A loop phenylalanine, flanked in sequence by a glutamine and a glycine, is the most distinctive residue of this site on a bacterial PAS domain-containing protein. The binder is a 113-residue nanobody, numbered sequentially like the target. All structures and effects on binding are computed, and none has been tested experimentally.

Target: MDKQEIIKAFHMMWDKFPEPIMLITKDRQIHAVNKKAASLGLNDQMKCSSIGSPEQHKGCLCNQAADTREAVYKAYEGQFGRAYGFWIPVEGAEEYIIHFGVGSTFEYPM

Starting design: QVQLVESGGGLVQPGRSLRLSCAASGYTIGKLNLAWYRQAPGKQRELVASISSGGRTNYADSVKGRFTISRDNGKNTVYLQMNSLKPEDTAVYYCNVGTFLYWGQGTQVTVSS

Computed backbone of the complex, before any changes:
């Protein structure tokens, strides 16, 4: 699949997802963001490594996802309990990684 | 560009009060969780208080009953009212919109005689 097909598929699948999601490469370049991420000021002219603090980036698993071509995740304690970060290589185009968190910016009611 | 601007820190005597403010620009905070964290020298950054878009609050045990987090979505601002300050509250205080997205620059709070 070429880059533009991947970006189109990304938007089809994720634009209604309630957390910010980014399509990135190993160099942390953002290639697409879903609608939630765009509403927060994220765009494809940024690197995800330029967002947040240096301490937040020490636990980044982007290199591991890119090098192994397998999905990885990391658990951490969020503001209202356990949260998870995900780095998911795109099937058939594993140099592209879908990166998002669950429980980090959105409260899920019971 | 999205920016968080913190204010209200300073040097105060024990037992006094401070109110921290964090104004957001370039971004609307109304549907997101907001939080205050603090970091004392040589310590890890810790959650102090959080408030959800629906108004649910969470506090560290060490500040319960003394600190109050609030939000004003119309001013795009989150606040931390800190009463009955103790020397143990000395730290740099950071406002946060989600642990993933945005942090302020921090404001120093020093509580000492």
């Amino acid at each position: 699949m070429d880059k533009q097909e991947i970006i189109k598929a990304f938007h089809m699948m994720w634009d209604k997802f309630p957390e910010p999601i980014m399509l990135i490469t190993k160099d942390r370049q953002i290639h697409a963001v879903n609608k939630k991420a765009a509403s927060l000021g994220l765009n494809d002219q940024m690197k995800c490594s330029s967002i947040g603090s240096p301490e937040q980036h020490k636990g980044c698993l982007c290199n591991q996802a890119a090098d192994t071509r397998e999905a990885v995740y990391k658990a951490y304690e969020g503001q209202f309990g356990r949260a998870y970060g995900f780095w998911i290589p795109v099937e058939g185009a594993e140099e592209y990684i879908i990166h998002f968190g669950v429980g980090s910016t959105f409260e899920y009611p019971m | 560009q999205v920016q968080l601007v913190e204010s209200g820190g300073g040097l105060v005597q024990p037992g006094r009060s401070l109110r921290l403010s964090c104004a957001a620009s370039g971004y609307t905070i109304g549907k997101l969780n907001l939080a205050w964290y603090r970091q004392a020298p040589g310590k890890q950054r810790e959650l102090v208080a959080s408030i959800s878009s629906g108004g649910r609050t969470n506090y560290a045990d060490s500040v319960k009953g003394r600190f109050t987090i609030s939000r004003d979505n119309g001013k795009n601002t989150v606040y931390l009212q800190m009463n009955s300050l103790k020397p143990e509250d000395t730290a740099v205080y950071y406002c946060n919109v989600g642990t993933f997205l945005y942090w302020g620059q921090g404001t120093q709070v020093t509580v000492s005689s």

Initially, CDR1 and CDR2 gather around target Phe80, CDR2 pairs with Glu107, and CDR1 and CDR3 rest on helical Leu40. Each variant is compared with the working design, the best so far.

The CDR1 mutation p.Asn33Asp is inferior by the score. Asn33 packs on target Phe80, whereas the aspartate variant has no reliable pose. Negative charge may be unwelcome beside this ring and nearby Glu107.

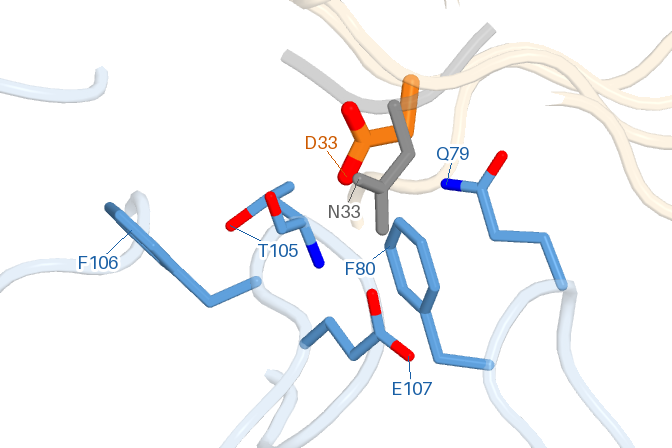
Binder p.Asn33Asp near target Phe80 and Glu107, with the old side chain gray, the new one orange and target residues blue. These views use one predicted model apiece and draw its polar contacts as dashes; the text goes by what most predictions agree on, which may be fewer bonds.

In CDR3, p.Asn96Tyr also scores as inferior. Asn96 hydrogen-bonds to target Gln79, and a bulky ring may not fit in the amide's place, although the variant's placement is uncertain.

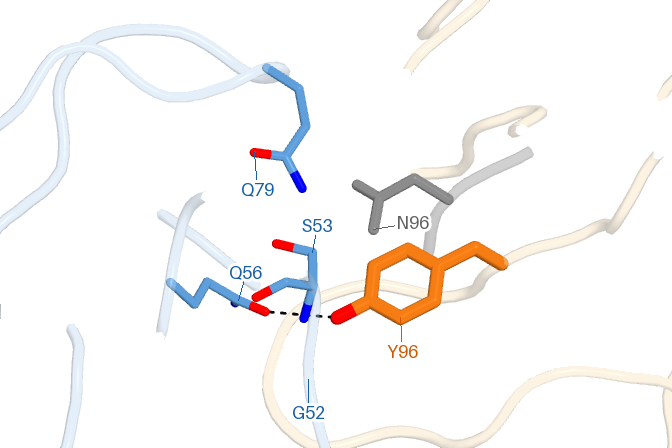
Mutation p.Asn96Tyr near target Gln56 and Gln79.

With p.Ser52Pro in CDR2, the score is inferior. Ser52 touches target Phe80 and hydrogen-bonds to Glu107. Proline cannot donate that bond, and no dependable pose emerges.

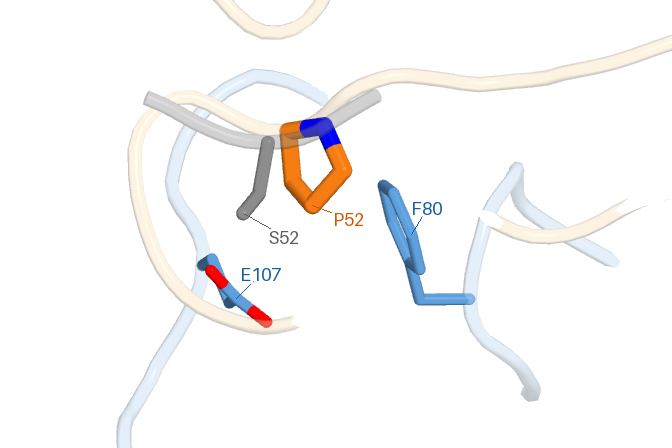
Mutation p.Ser52Pro, laid onto the earlier pose, with target Phe80 and Glu107.

The CDR1 mutation p.Lys31Thr is far superior by the score and enters the working design. Lys31 has no consistent contact, while threonine hydrogen-bonds to target Lys36, plausibly also relieving repulsion between two lysines. Binder Asn33 gains bonds to the backbone of target Ser104 and Thr105, and Val2 meets Gly41, although Ser50 loses its bond to the Gln79 backbone.

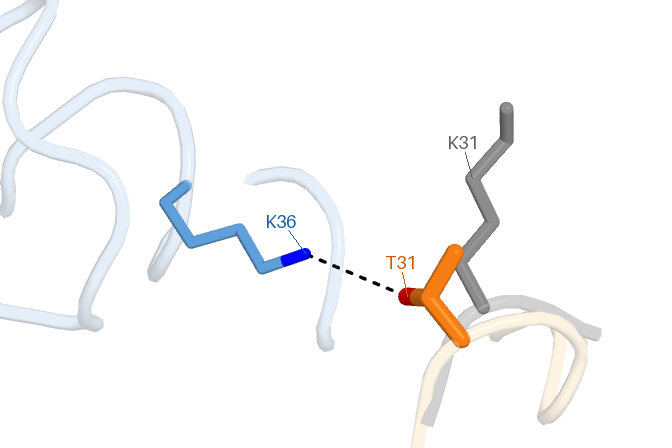
Mutation p.Lys31Thr with target Lys36.

The p.Leu101Val variant, in CDR3, proves far inferior. Leu101 shares a backbone hydrogen bond with target Gly52. Valine branches close to the main chain and might disturb this pairing, but its pose is too uncertain to tell.

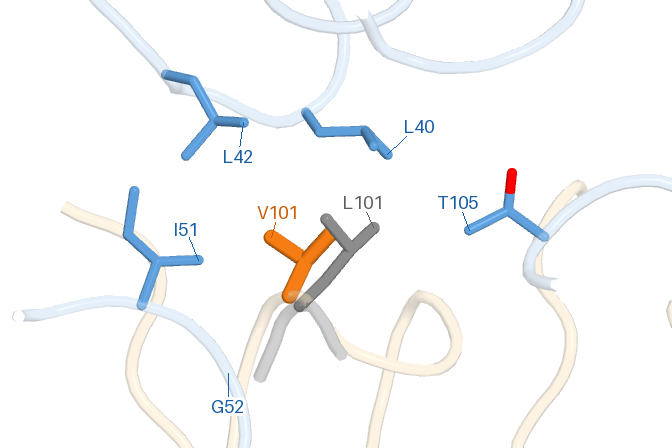
Mutation p.Leu101Val near target Leu40 and Gly52.

Nearby in CDR3, p.Thr99Phe leaves the score essentially unchanged and is not retained. Thr99 hydrogen-bonds to target Gln79 and the Ser104 backbone. Phenylalanine instead packs on Tyr76, Gln79 and Ser104, keeping the main-chain bond to Gln56, while binder Phe100 loses contact with Ser104. The gains and losses seem to cancel.

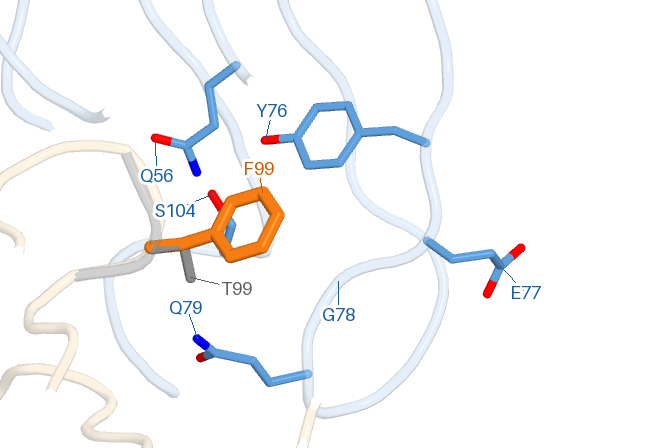
Mutation p.Thr99Phe with target Gln56, Tyr76, Gln79 and Ser104.

By the score, p.Phe100Asp in CDR3 is far inferior. Phe100 lies against target Gln56, Tyr76 and Ser104 and pairs its backbone with Gly52. The short, charged aspartate probably cannot cover this surface, and the model finds no convincing placement.

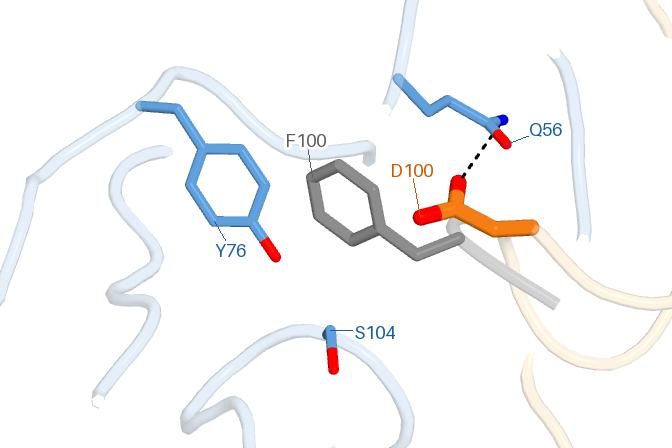
Mutation p.Phe100Asp with target Gln56, Tyr76 and Ser104.

At the same position, p.Phe100Ser is likewise far inferior, again without a trustworthy pose. Serine is neutral, so the loss of hydrophobic bulk explains both results better than charge alone.

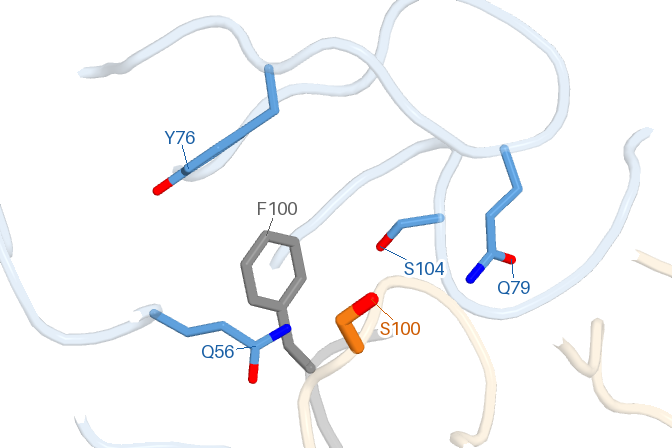
Mutation p.Phe100Ser, laid onto the earlier pose, with target Gln56, Tyr76 and Ser104.

The CDR3 mutation p.Thr99Glu scores as superior and is carried forward. Glutamate gives up threonine's bonds to the target Gln79 side chain and Ser104 backbone but keeps the main-chain bond to Gln56. It packs on Gly78, Gln79 and Ser104 and bonds to the Gln79 backbone, while binder Ser50 leaves Gln79. Length combined with a polar tip may be the advantage over both threonine and phenylalanine.

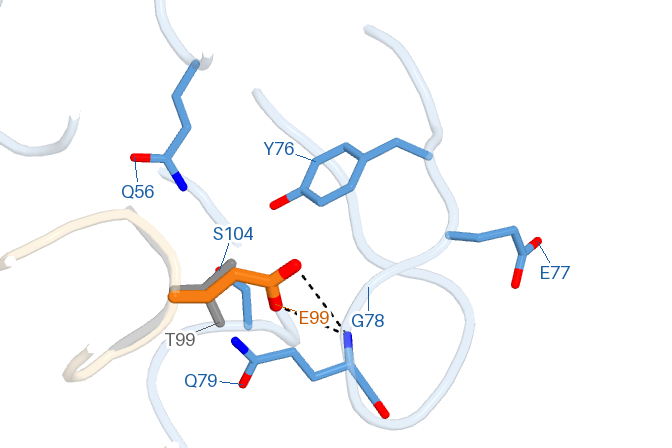
Mutation p.Thr99Glu with target Gln56, Gly78, Gln79 and Ser104.

In CDR2, p.Gly54Leu is superior by the score and joins the working design. Glycine only grazes target Glu107, whereas leucine packs on Glu107 and Pro109. The added side chain probably buries nonpolar surface that was previously left uncovered.

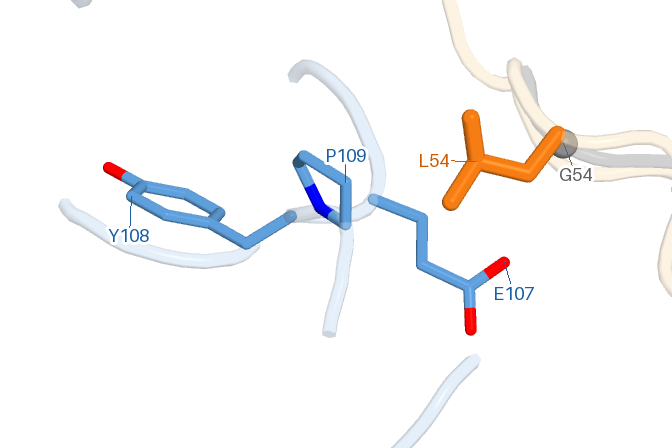
Mutation p.Gly54Leu with target Glu107, Tyr108 and Pro109.

Tested on this background, p.Ser52Pro is far inferior. Proline keeps serine's packing on target Phe80 and Glu107 but lacks its hydrogen bond to Glu107. Binder Asn33 loses its bond to the Glu107 backbone, Tyr37 its bond to Gln79, and Arg56 its packing on Phe80. New packing on Thr105 and Gln79 apparently cannot replace this network.

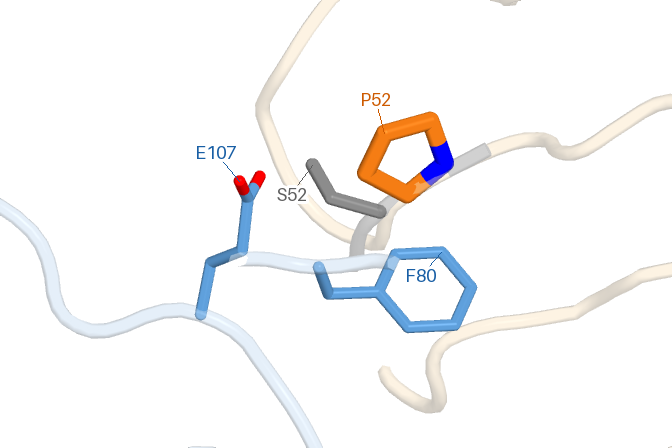
Mutation p.Ser52Pro with target Phe80 and Glu107.

A far inferior score follows p.Arg56Trp in CDR2. Arg56 packs on target Phe80, bonds to its backbone and forms a salt bridge with Glu107. Tryptophan offers a broad ring but no charge, a likely reason the variant cannot be placed with confidence.

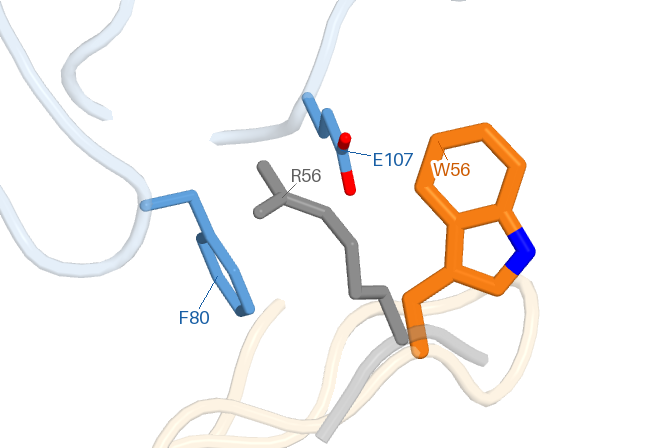
Mutation p.Arg56Trp with target Phe80 and Glu107.

The CDR3 variant p.Gly98Pro is far inferior by the score. Gly98 only brushes target Ser104 and Thr105. Proline adds bulk and restricts the backbone, either of which could distort the loop, and the pose is unresolved.

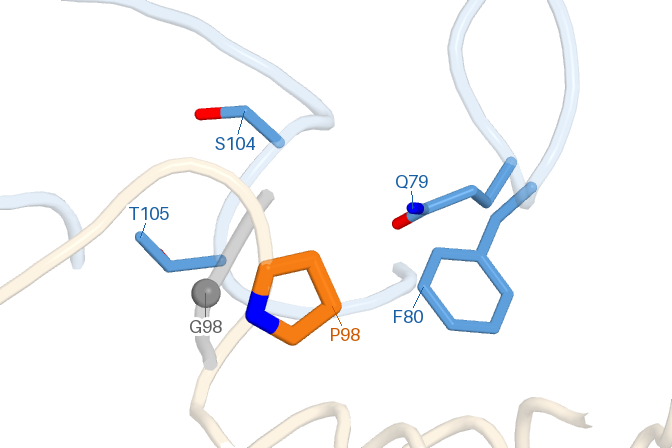
Mutation p.Gly98Pro near target Ser104 and Thr105.

Further along CDR3, p.Tyr102Ala is inferior. Tyr102 hydrogen-bonds to the backbone of target Leu40, whereas alanine makes no lasting contact. Binder Leu101 now packs on Leu40 but loses its backbone bond to Gly52, suggesting that the tyrosine also helps position the loop.

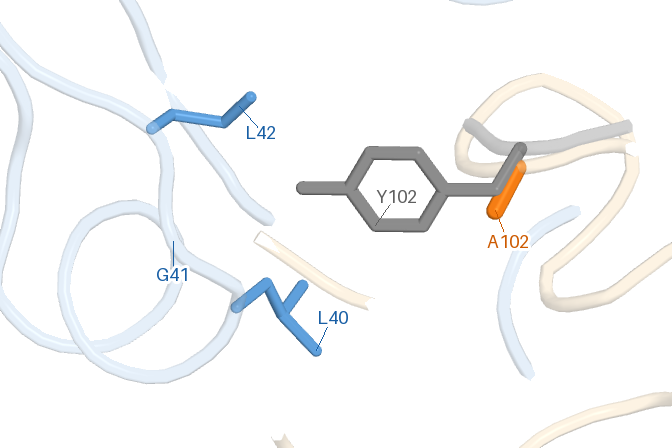
Mutation p.Tyr102Ala with target Leu40, Gly41 and Leu42.

For p.Gly98Asn in CDR3, the score is far inferior. Asparagine turns glycine's light touch into packing on target Ser104 and Thr105, plus a hydrogen bond to Thr105. However, binder Glu99 loses packing on Gly78 and Ser104, and Trp103 leaves Ser53. The extra side chain appears to displace its neighbors.

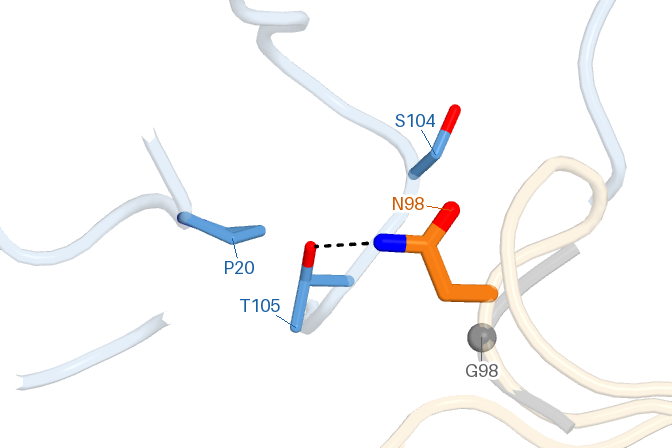
Mutation p.Gly98Asn with target Ser104 and Thr105.

The CDR3 mutation p.Phe100Met scores about level with the working design and is not adopted. Of phenylalanine's contacts with target Gly52, Gln56, Tyr76 and Ser104, methionine keeps only the packing on Gln56. The contacts do not explain the tie, but comparison with aspartate and serine suggests that a large hydrophobic side chain suffices.

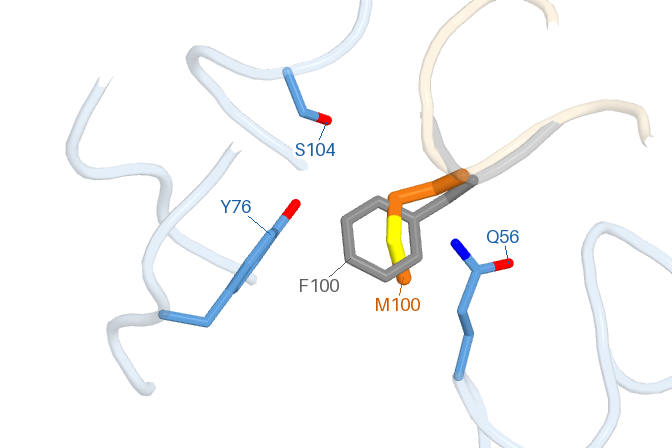
Mutation p.Phe100Met with target Gln56, Tyr76 and Ser104.

In CDR1, p.Leu32Ile yields an inferior score. Leucine rests on target Leu40, while isoleucine contacts Thr105 and Phe106 instead. Although binder Leu101 picks up Leu40 and Leu54 reaches Tyr108, leucine's branching seems to suit this position better.

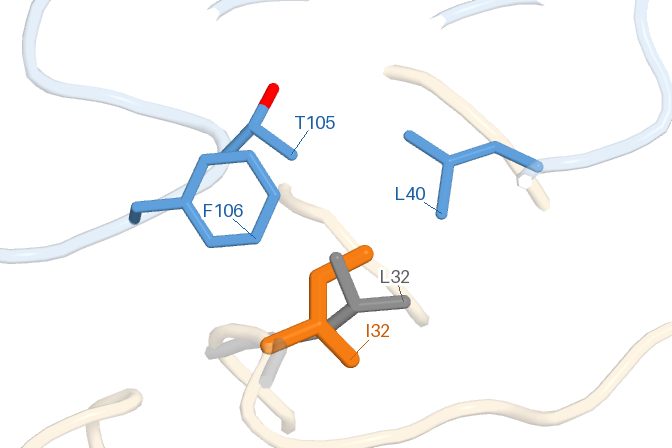
Mutation p.Leu32Ile with target Leu40, Thr105 and Phe106.

The CDR2 variant p.Ser50Trp is inferior by the score. Tryptophan preserves serine's contact with target Phe80 and adds a bond to the Gln79 backbone. Yet binder Ser52 and Arg56 stop packing on Phe80, and Tyr37 trades its Gln79 hydrogen bond for packing. The large ring probably crowds the residues around it.

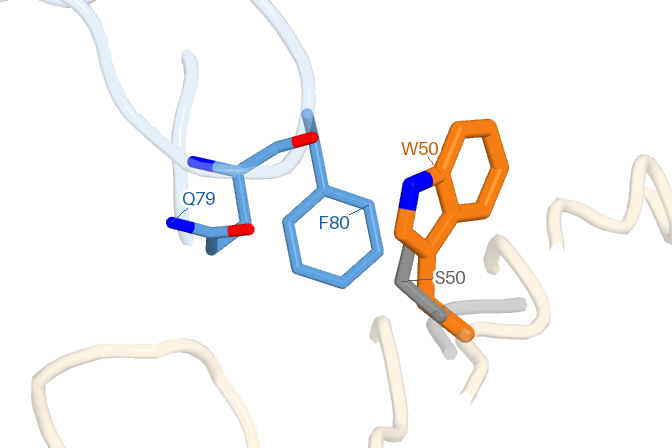
Mutation p.Ser50Trp with target Gln79 and Phe80.

With p.Gly98Thr in CDR3, the result is far inferior. Threonine packs on target Thr105, which glycine scarcely reaches, but binder Glu99 again loses Ser104. Together with proline and asparagine, this suggests that the loop needs glycine's small size or backbone freedom.

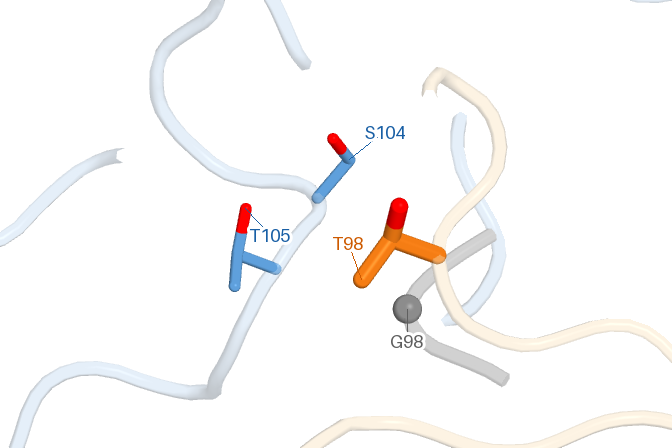
Mutation p.Gly98Thr with target Ser104 and Thr105.

The best design combines p.Lys31Thr, p.Gly54Leu and p.Thr99Glu. It is far superior to the start by the score, and its interface is modeled with confidence.

Final design: QVQLVESGGGLVQPGRSLRLSCAASGYTIGTLNLAWYRQAPGKQRELVASISSLGRTNYADSVKGRFTISRDNGKNTVYLQMNSLKPEDTAVYYCNVGEFLYWGQGTQVTVSS

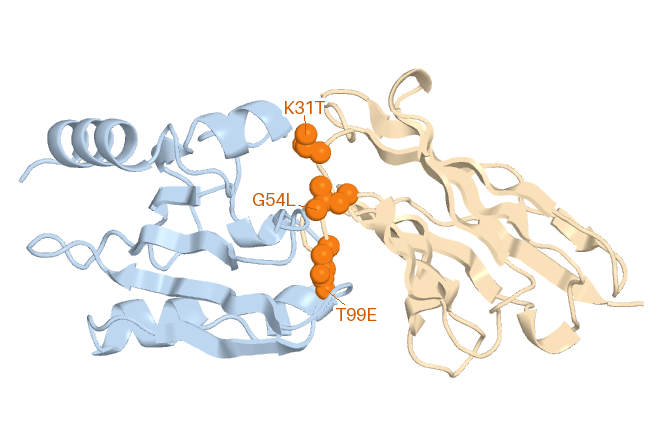
The final complex, with the target pale blue, the binder pale orange and side chains that differ from the start as orange spheres.

The predictions favor a binder that surrounds target Phe80 with compact side chains at positions 33, 50 and 52, closed off by Arg56. Target Glu107 is served by that arginine's charge and the Ser52 hydroxyl, with Leu54 extending coverage to Pro109. Target Gln79 takes hydrogen bonds from binder Tyr37, Asn58, Asn96 and Glu99. Along CDR3, the models prefer glycine at 98, a large hydrophobic residue at 100, leucine at 101 and tyrosine at 102. Binder Leu32 suits target Leu40, and threonine is favored over lysine at 31, although its bond to target Lys36 is not among the final design's steady contacts.

The changes predicted to weaken binding are negative charge at 33, bulky rings at 50, 56 or 96, proline at 52, branching next to the backbone at 32 or 101, small side chains at 100 or 102, and every replacement tried for Gly98. New contacts are most promising where they leave the neighboring interactions intact.